The target is a phage tail assembly protein from Shinella.

Target sequence: MATETIAFSRKVEYGDQTFTAITLREMEAGDYFDAAALVRENASRAELEAQVAAICADVPFALIRKLRPADIVKVSRWYDRQWEGEKSEGDGDDVEDPSTAGAAGQPS

Starting nanobody: EVQLVESGGGLVQAGESLRLSCAASGSLSGLITIGWYRQPPGKQREGVAAISGAGGTIYAESVKGRFAISKANAKNTVYLQMNSLRPEDTAVYYCKVILDRGSYWGQGTQVTVSS

The predicted pose of the binder on its target:
Amino acid sequence: MATETIAFSRKVEYGDQTFTAITLREMEAGDYFDAAALVRENASRAELEAQVAAICADVPFALIRKLRPADIVKVSRWYDRQWEGEKSEGDGDDVEDPSTAGAAGQPS
Amino acid sequence: EVQLVESGGGLVQAGESLRLSCAASGSLSGLITIGWYRQPPGKQREGVAAISGAGGTIYAESVKGRFAISKANAKNTVYLQMNSLRPEDTAVYYCKVILDRGSYWGQGTQVTVSS
């Protein structure tokens, strides 16, 4: 299955449109690089994920920024699955363990 | 804070190999991804390869099979092995690190591939 639909927990208004879901196509390398190039010095993981999702859903980035936290979590899960090299069929993977290298060290 | 130093660029002949390094000085706590981008002469910067904190990789189609990205966790260094180089690979190569608290670009290293 090449797409995944995320239904929002509540509708979202953007401009003169109302959205109740987004449909995300599988991330391609170009989508990642385009998104990552847009991420600037105050970038966060959530911003990167949202940029990729906006591209893959063909919606404005600002729309993704309006989602409720529960829906952002769904986007984040979709994003993580894109890096496993597989479709979202869930191939039982377990990426990372001390997940994401943590923020344990002193930042500076 | 975090400084990125690319190295390994140079002038080579088509068909040869180079290995680029991107070494971070400072903490990479919260690492999300490290990527290589390149800017060919007179063209816009384009993505080449990326590796996530969990080790997943992505390659631009034009380099797949020829380039390999890897990470040395103990050294906070990311490598780009570039094999079977072509004149079209000529560019300034930049490293970009995305952390959970911000992102950083290196200053770039020149790679020139002559025919």

Every structure and binding effect described here is computed, and none is measured.

## Candidate 1

Problem: The binder takes two swaps, Thr33Ser and Leu99Ile. Thr33 hydrogen-bonds to target Tyr32 and rests against it and Trp83, while Leu99 grazes target Ala43. How does this compare with the starting design?

Solution: It comes out ahead in the prediction and becomes the baseline. Ser33 keeps the hydrogen bond, and Ile99 stays marginal. The pose shifts, bringing binder Ile32 against target Ser44 and Leu48 at the cost of some CDR3 contacts. A smaller residue 33 may allow this, but neither swap is tested alone.

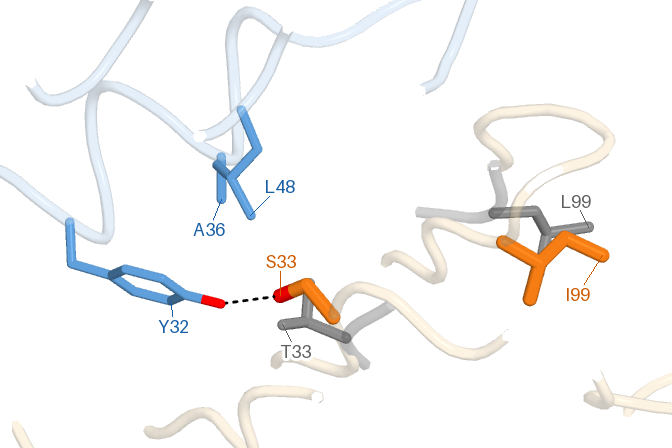
Thr33Ser and Leu99Ile near target Tyr32, Ala36 and Leu48, with the old binder overlaid on the new pose, old side chains gray, new ones orange and target residues blue. Throughout, dashed lines are the polar contacts of just the one model drawn; only those that persist from model to model count as bonds in the text.

## Candidate 2

Problem: Binder Ser52, in CDR2, lies against target Trp83. What does Ser52Tyr do?

Solution: It scores below the baseline and is dropped. Tyrosine reaches target Tyr79 as well as Trp83, but binder Ile32 loses target Leu48. The ring may disturb neighboring packing.

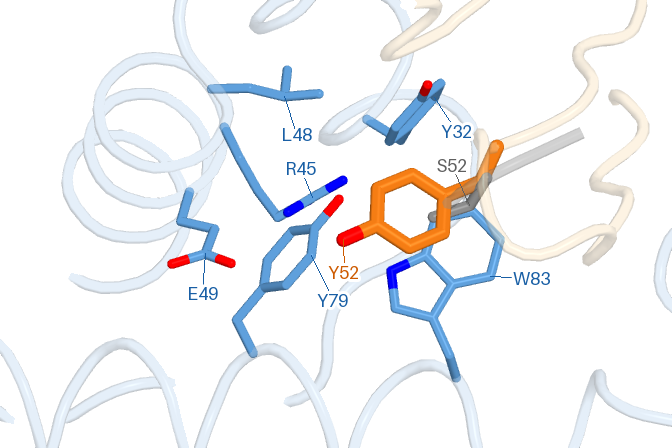
Ser52Tyr among target Tyr32, Arg45, Tyr79 and Trp83.

## Candidate 3

Problem: Ser52Leu replaces the same serine beside target Trp83 with an aliphatic side chain. How does it fare?

Solution: The swap is expected to hurt, so serine stays. Leucine contacts target Tyr32 and Trp83, yet binder Ile32 again loses target Leu48. Bulk seems the likelier obstacle here than aromatic character.

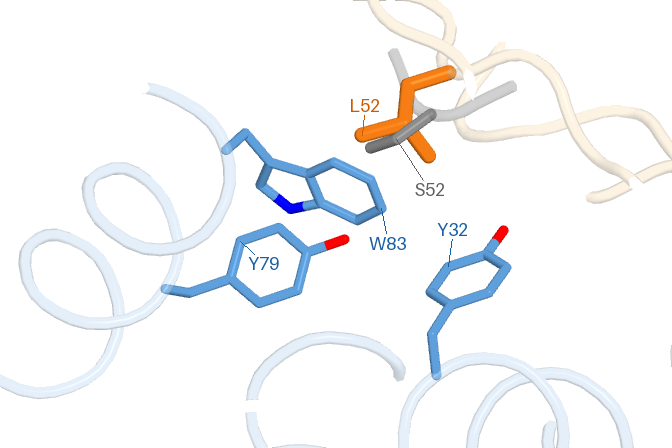
Ser52Leu beside target Tyr32, Tyr79 and Trp83.

## Candidate 4

Problem: Binder Ile98, in CDR3, nestles against target Ala36 and Val39. What follows from its isomer, Ile98Leu?

Solution: The candidate scores far below the baseline and is discarded. Leucine leaves both partners and only brushes target Tyr32 and Leu48. The binder shifts, and its Ile32 loses target Ser44 and Leu48. This hydrophobic patch apparently suits isoleucine's shape, which branches closer to the backbone.

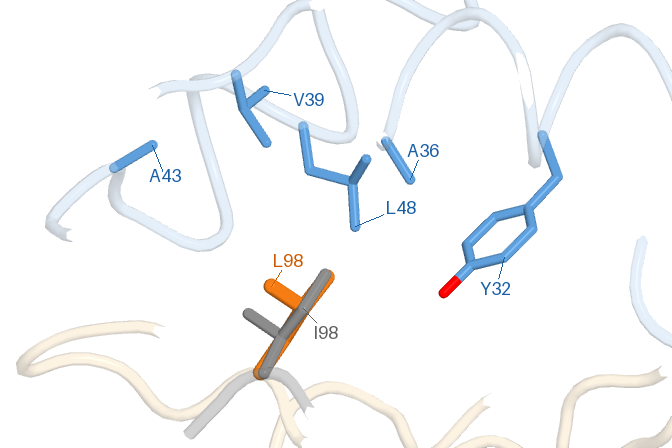
Ile98Leu with target Tyr32, Ala36, Val39 and Leu48.

## Candidate 5

Problem: Gly56Asp, Thr57Ile and Ile58Tyr arrive together in CDR2. Gly56 skims target Trp83 and Glu86, Thr57 skims Glu86, and Ile58 sits against target Ala29, Tyr32 and Phe33. What happens?

Solution: The trio falls far behind in the prediction and is set aside. No reliable pose emerges, so contacts cannot explain the result. Tyrosine might crowd the target helix, or aspartate might repel target Glu86.

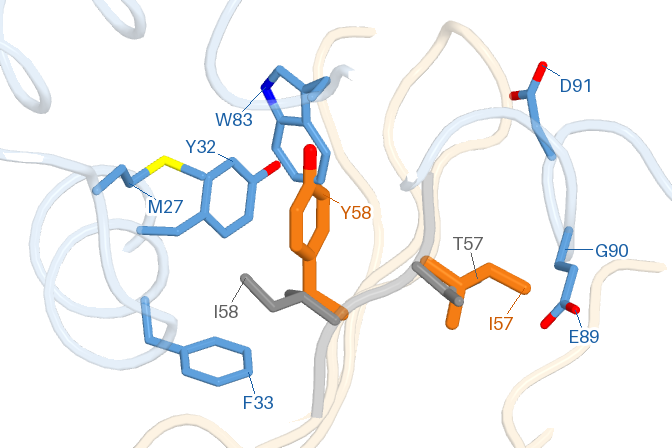
Ile58Tyr and Thr57Ile, overlaid on the earlier pose, near target Tyr32, Phe33 and Trp83.

## Candidate 6

Problem: Binder Gly55, in CDR2, makes only glancing contact with target Ser88 and Asp91. What is the effect of Gly55Lys?

Solution: This swap is expected to help, and it enters the baseline. Lysine forms a salt bridge with target Asp80 and lies against Trp83, while binder Ser52 gains hydrogen bonds to target Tyr32 and Tyr79. Lysine probably fits because it offers a hydrocarbon stem to the ring and a positive tip to the acid.

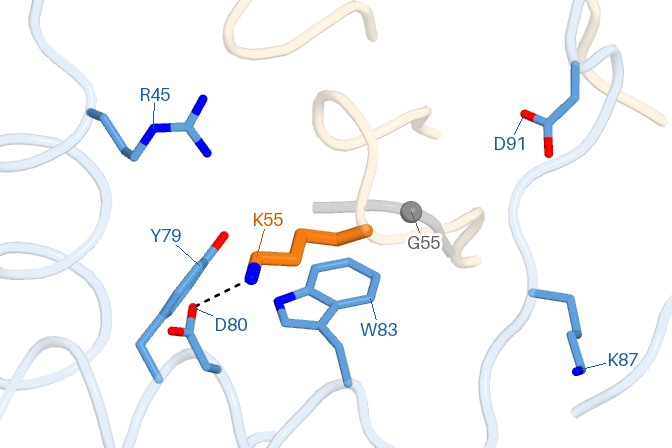
Gly55Lys with target Tyr79, Asp80 and Trp83.

## Candidate 7

Problem: Gly53Ser accompanies Lys96Arg. Binder Gly53 has no steady partner, whereas Lys96, in CDR3, hydrogen-bonds to the backbone of target Ala36, Ala37 and Val39. How does the pair score?

Solution: Far below the baseline, which stands. Ser53 finds no steady partner either, and Arg96 keeps only the bond to Ala36. The pose shifts, and binder Ile32 and Tyr37 lose contacts. The larger arginine seems poorly accommodated in this setting.

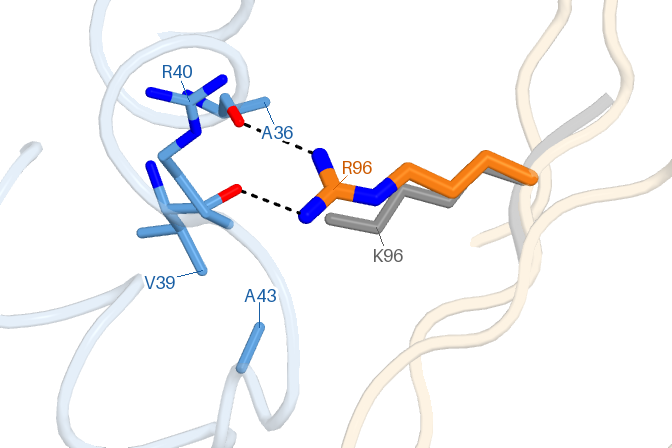
Lys96Arg near target Ala36, Val39 and Arg40, with the old binder overlaid on the new pose.

## Candidate 8

Problem: Binder Ser103, in CDR3, hydrogen-bonds to the backbone of target Val39 and leans on Arg40. What does Ser103Ala change?

Solution: The prediction is about level, and the baseline keeps serine. Alanine gives up the hydrogen bond but rests against both Val39 and Arg40, which may be an even trade.

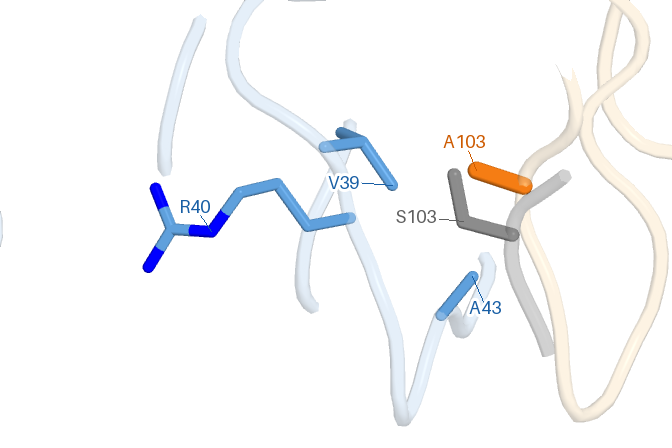
Ser103Ala beside target Val39, Arg40 and Ala43.

## Candidate 9

Problem: Thr57Ile joins Ser103Ala. Binder Thr57 grazes target Trp83 and Glu86, and Ser103 contacts target Val39 and Arg40. Where does this candidate land?

Solution: It roughly ties with the baseline and is not adopted. Ile57 meets target Gly92, Ala103 meets target Arg40, and binder Lys55 reaches target Tyr79. Packing against a loop glycine probably adds little.

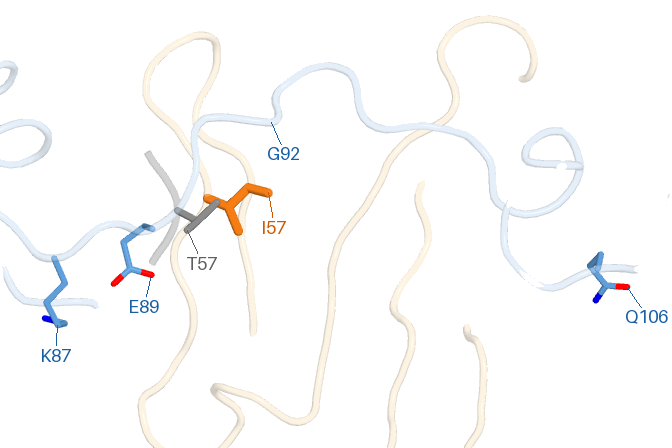
Thr57Ile near target Lys87, Glu89 and Gly92.

## Candidate 10

Problem: Ser52Phe comes with Ile99Leu. Binder Ser52 now hydrogen-bonds to target Tyr32 and Tyr79 and touches Trp83, while Ile99 brushes target Ala43. What is expected?

Solution: The pair is expected to hurt greatly and is dropped. Phe52 contacts target Tyr32, Arg45, Leu48, Tyr79 and Trp83 but cannot make serine's hydrogen bonds, and Leu99 stays marginal. Binder Ile32 loses target Arg45 and Leu48, suggesting that the ring displaces a useful neighbor.

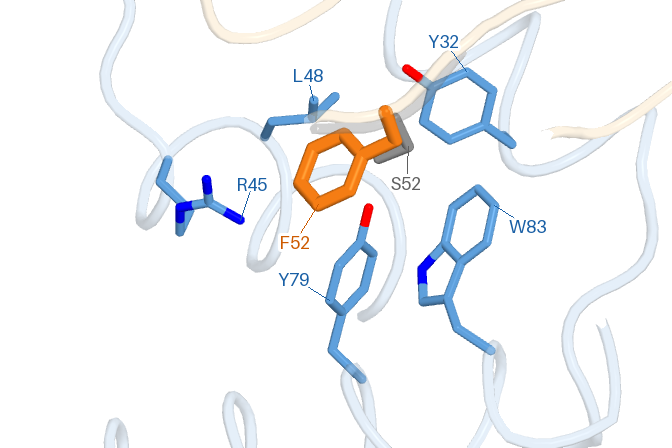
Ser52Phe among target Tyr32, Arg45, Leu48, Tyr79 and Trp83.

## Candidate 11

Problem: The swaps are Ser33Thr, Tyr59Trp and Gly102Tyr. Binder Ser33 hydrogen-bonds to target Tyr32, Tyr59 skims target Ala29 and Phe33, and Gly102 skims target Arg40, Glu41 and Ala43. How do larger residues fare?

Solution: They come out far behind, and none is kept. Thr33 retains the hydrogen bond, and both new rings make only light contact. Binder Ile32, Tyr37 and Ala50 each lose an interaction. Added bulk may loosen the fit, though no single swap can be blamed.

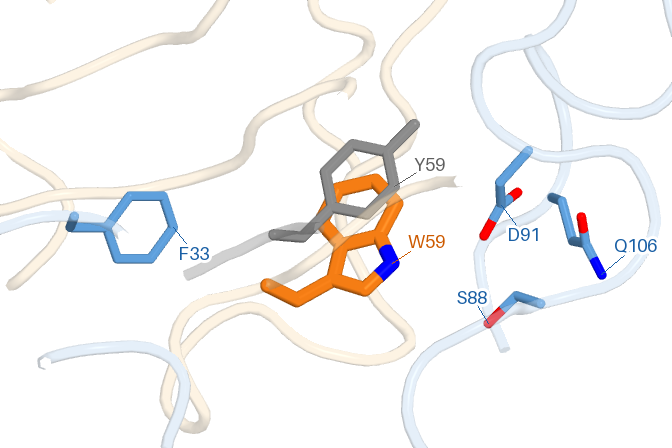
Tyr59Trp near target Phe33, Ser88 and Asp91.

## Candidate 12

Problem: Lys96Arg is made alone, replacing the lysine that bonds to the backbone of target Ala36, Ala37 and Val39. What results?

Solution: It scores far below the baseline, so lysine remains. Arginine bonds only to Ala36, the pose moves, and binder Tyr37 loses its hydrogen bonds to the backbone of target Phe33 and Ala37. With these neighbors, arginine's broad tip apparently cannot sit where lysine's compact one does.

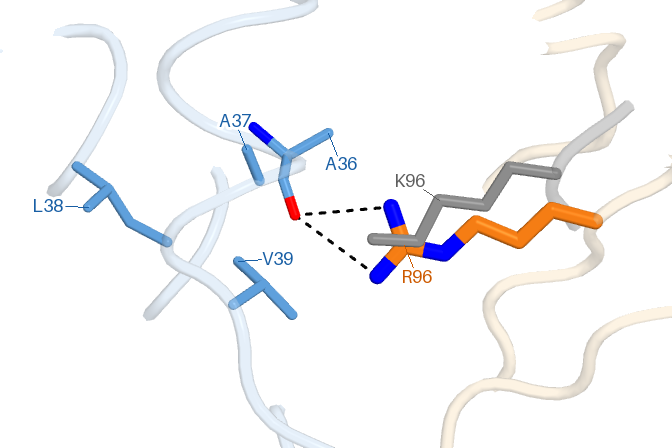
Lys96Arg beside target Ala36, Ala37, Leu38 and Val39.

## Candidate 13

Problem: Tyr59Phe is paired with Arg101Lys. Binder Tyr59 lightly touches target Ala29 and Phe33, and Arg101 grazes target Glu41. What does the prediction say?

Solution: There is essentially no change, and the baseline holds. Phe59 stays peripheral, while binder Lys101 and Gly102 form backbone-to-backbone hydrogen bonds with target Ala43 and Glu41, respectively. Conservative swaps at the rim probably matter little.

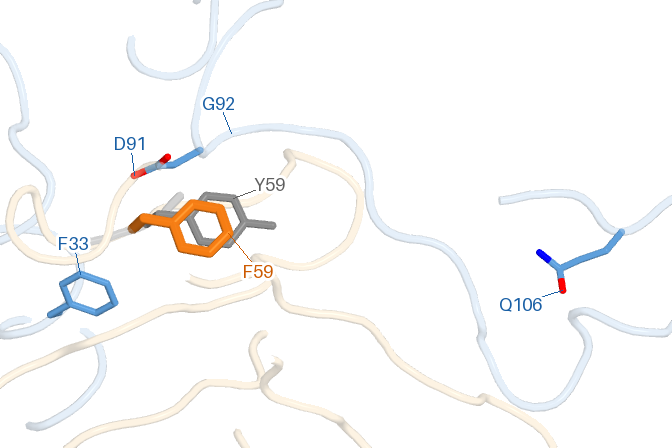
Tyr59Phe near target Phe33, Asp91 and Gly92.

## Candidate 14

Problem: Tyr59Trp, Lys96Glu and Ile98Phe are combined. Binder Tyr59 brushes target Ala29 and Phe33, Lys96 bonds to the target backbone at Ala36, Ala37 and Val39, and Ile98 rests on Ala36 and Val39. What is the outcome?

Solution: The candidate lands far behind in the prediction and is discarded. It has no dependable pose from which to read contacts. Plausibly, glutamate cannot donate hydrogen bonds to backbone carbonyls, and phenylalanine misfits isoleucine's site.

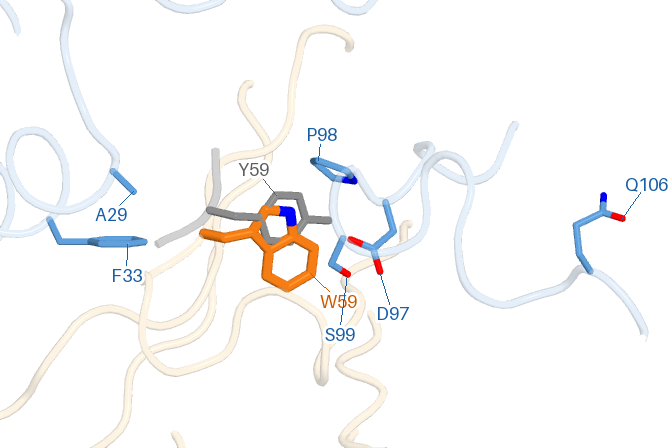
Tyr59Trp with target Ala29, Phe33 and Pro98.

## Candidate 15

Problem: Gly53Ser, Lys96Arg and Ser103Ala are combined. Binder Gly53 lacks a steady contact, Lys96 bonds to the target backbone at Ala36, Ala37 and Val39, and Ser103 also bonds to Val39 and touches target Arg40. How does this compare?

Solution: It scores above the baseline and replaces it. Ser53 hydrogen-bonds to target Arg45, Arg96 keeps all of lysine's backbone partners, and Ala103 rests on target Val39. Only Ala103, neutral alone, separates this from candidate 7, so the swaps appear to cooperate. Removing the hydroxyl at 103 may free the Val39 backbone for arginine.

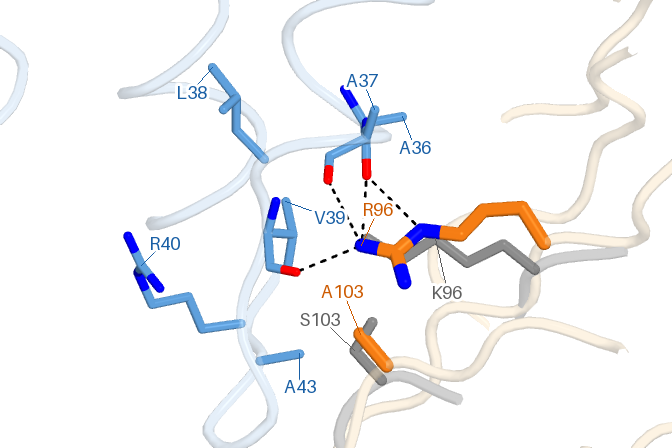
Lys96Arg and Ser103Ala beside target Ala36, Ala37, Val39 and Arg40.

## Candidate 16

Problem: Gly56Asn and Gly102Leu add side chains to the binder. Gly56 skims target Trp83 and Lys87, and Gly102 skims target Glu41 and Ala43. What follows?

Solution: The swaps are expected to hurt substantially, and both glycines stay. Asn56 lies against target Trp83, while Leu102 hardly engages. The pose shifts, and binder Ser52 loses its hydrogen bond to target Tyr32. One or both positions may need glycine's small size or flexibility.

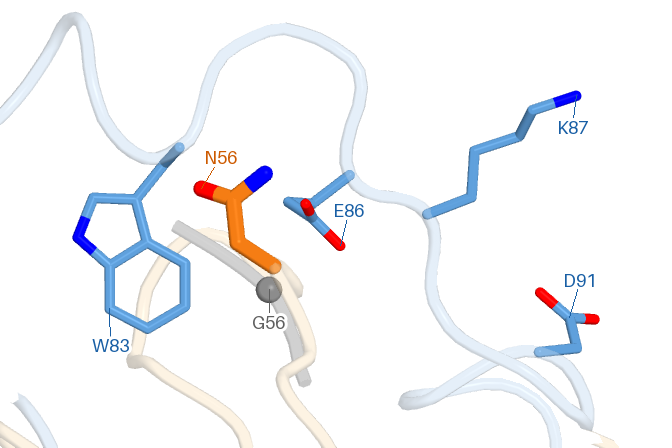
Gly56Asn near target Trp83, Glu86 and Lys87.

## Candidate 17

Problem: Consider Gly56Asn, Tyr59Gln and Arg96Tyr. Binder Gly56 grazes target Trp83 and Lys87, Tyr59 grazes target Ala29 and Phe33, and Arg96 bonds to the backbone of target Ala36, Ala37 and Val39. How do they score?

Solution: Far below the baseline, which is retained. Tyr96 covers Ala36 and Ala37 but bonds only to Ala36. Asn56 meets Trp83, Gln59 stays peripheral, and the pose moves. A lone hydroxyl probably cannot replace arginine's several donors, though the other swaps may contribute.

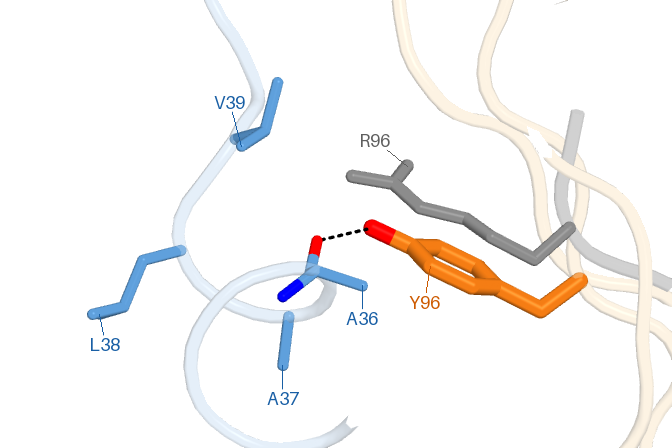
Arg96Tyr beside target Ala36, Ala37 and Val39.

## Candidate 18

Problem: Ile58Lys accompanies Ile98Leu. Binder Ile58 sits among target Ala29, Tyr32, Phe33 and Trp83, and Ile98 against target Ala36 and Val39. What happens?

Solution: The pair comes out far behind and is dropped. In a shifted pose, Lys58 leaves Tyr32 and Phe33, reaching target Met27 and the backbone of Gln82. Leu98 trades its partners for target Leu48. Ile98Leu already scores poorly alone, and a charge in the aromatic patch may add to the cost.

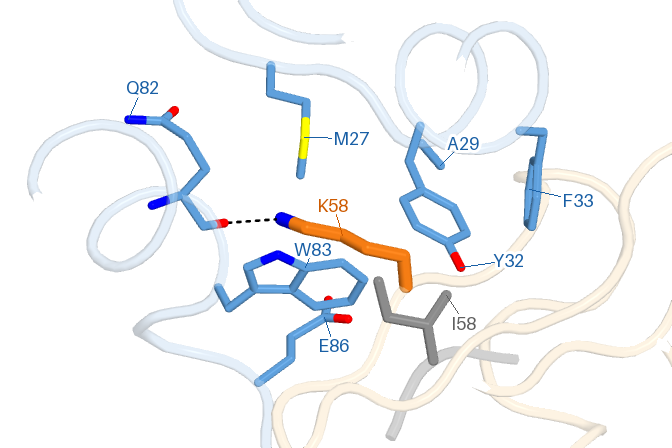
Ile58Lys among target Met27, Tyr32, Phe33, Gln82 and Trp83.

## Candidate 19

Problem: The swaps are Ser33Lys, Asp100Thr and Arg101Lys. Binder Ser33 hydrogen-bonds to target Tyr32, while Asp100 and Arg101 brush target Ala43 and Glu41, respectively. What is predicted?

Solution: The candidate scores far below the baseline and is not kept. Without a trustworthy pose, contacts offer no explanation. Since candidate 13 tolerates Arg101Lys, a long, charged residue at 33 is the likelier cause, although Asp100Thr is not tested separately.

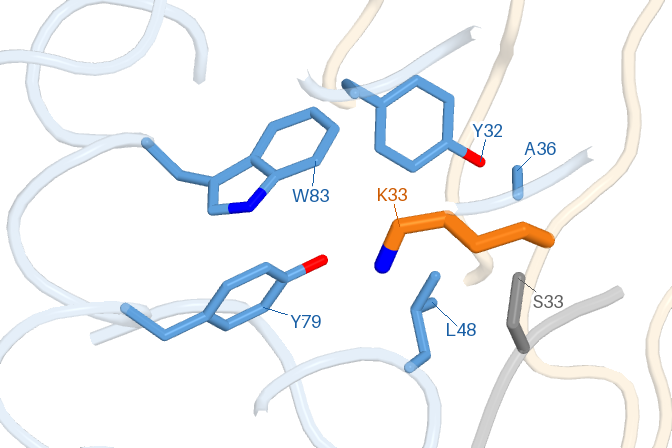
Ser33Lys with target Tyr32, Ala36, Leu48 and Trp83.

## What the predictions favor

The best design is candidate 15, which comes out far ahead of the start and has a confidently predicted interface. It carries Thr33Ser, Gly53Ser, Gly55Lys, Lys96Arg, Leu99Ile and Ser103Ala.

Final nanobody: EVQLVESGGGLVQAGESLRLSCAASGSLSGLISIGWYRQPPGKQREGVAAISSAKGTIYAESVKGRFAISKANAKNTVYLQMNSLRPEDTAVYYCRVIIDRGAYWGQGTQVTVSS

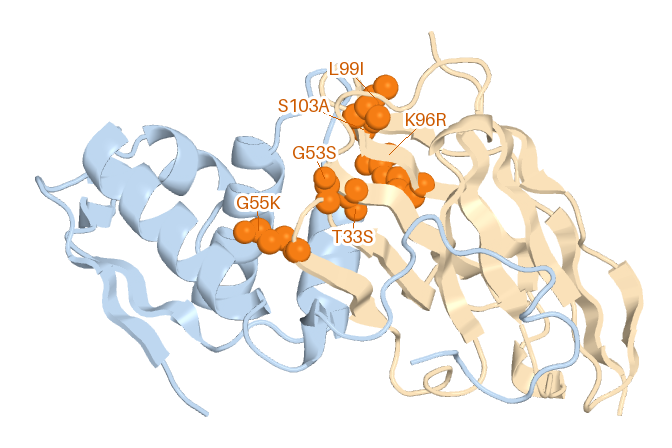
The whole final complex, with the target pale blue, the binder pale orange and side chains that differ from the start as orange spheres.

Around target Tyr32, Tyr79 and Trp83, the predictions favor small hydrogen-bonding residues, with serine at binder positions 33 and 52, and a lysine at 55 that reaches target Asp80. They favor keeping the binder's hydrophobic contacts: Ile32 against target Arg45 and Leu48, Ile58 against target Tyr32 and Phe33, and Ile98 against target Ala36 and Val39.

The target backbone at Ala36, Ala37 and Val39 is best served by a positive hydrogen-bond donor at binder position 96, supported by framework Tyr37. Lysine fills that role, while arginine is favored only in the design that also has Ser53 and Ala103.

The predictions tolerate modest changes at binder positions 57, 59 and 101. They disfavor bulk at 52 and leucine at 98 and, on evidence from combined swaps only, lysine at 33 or 58, glutamate or tyrosine at 96, and replacing the glycines at 56 and 102.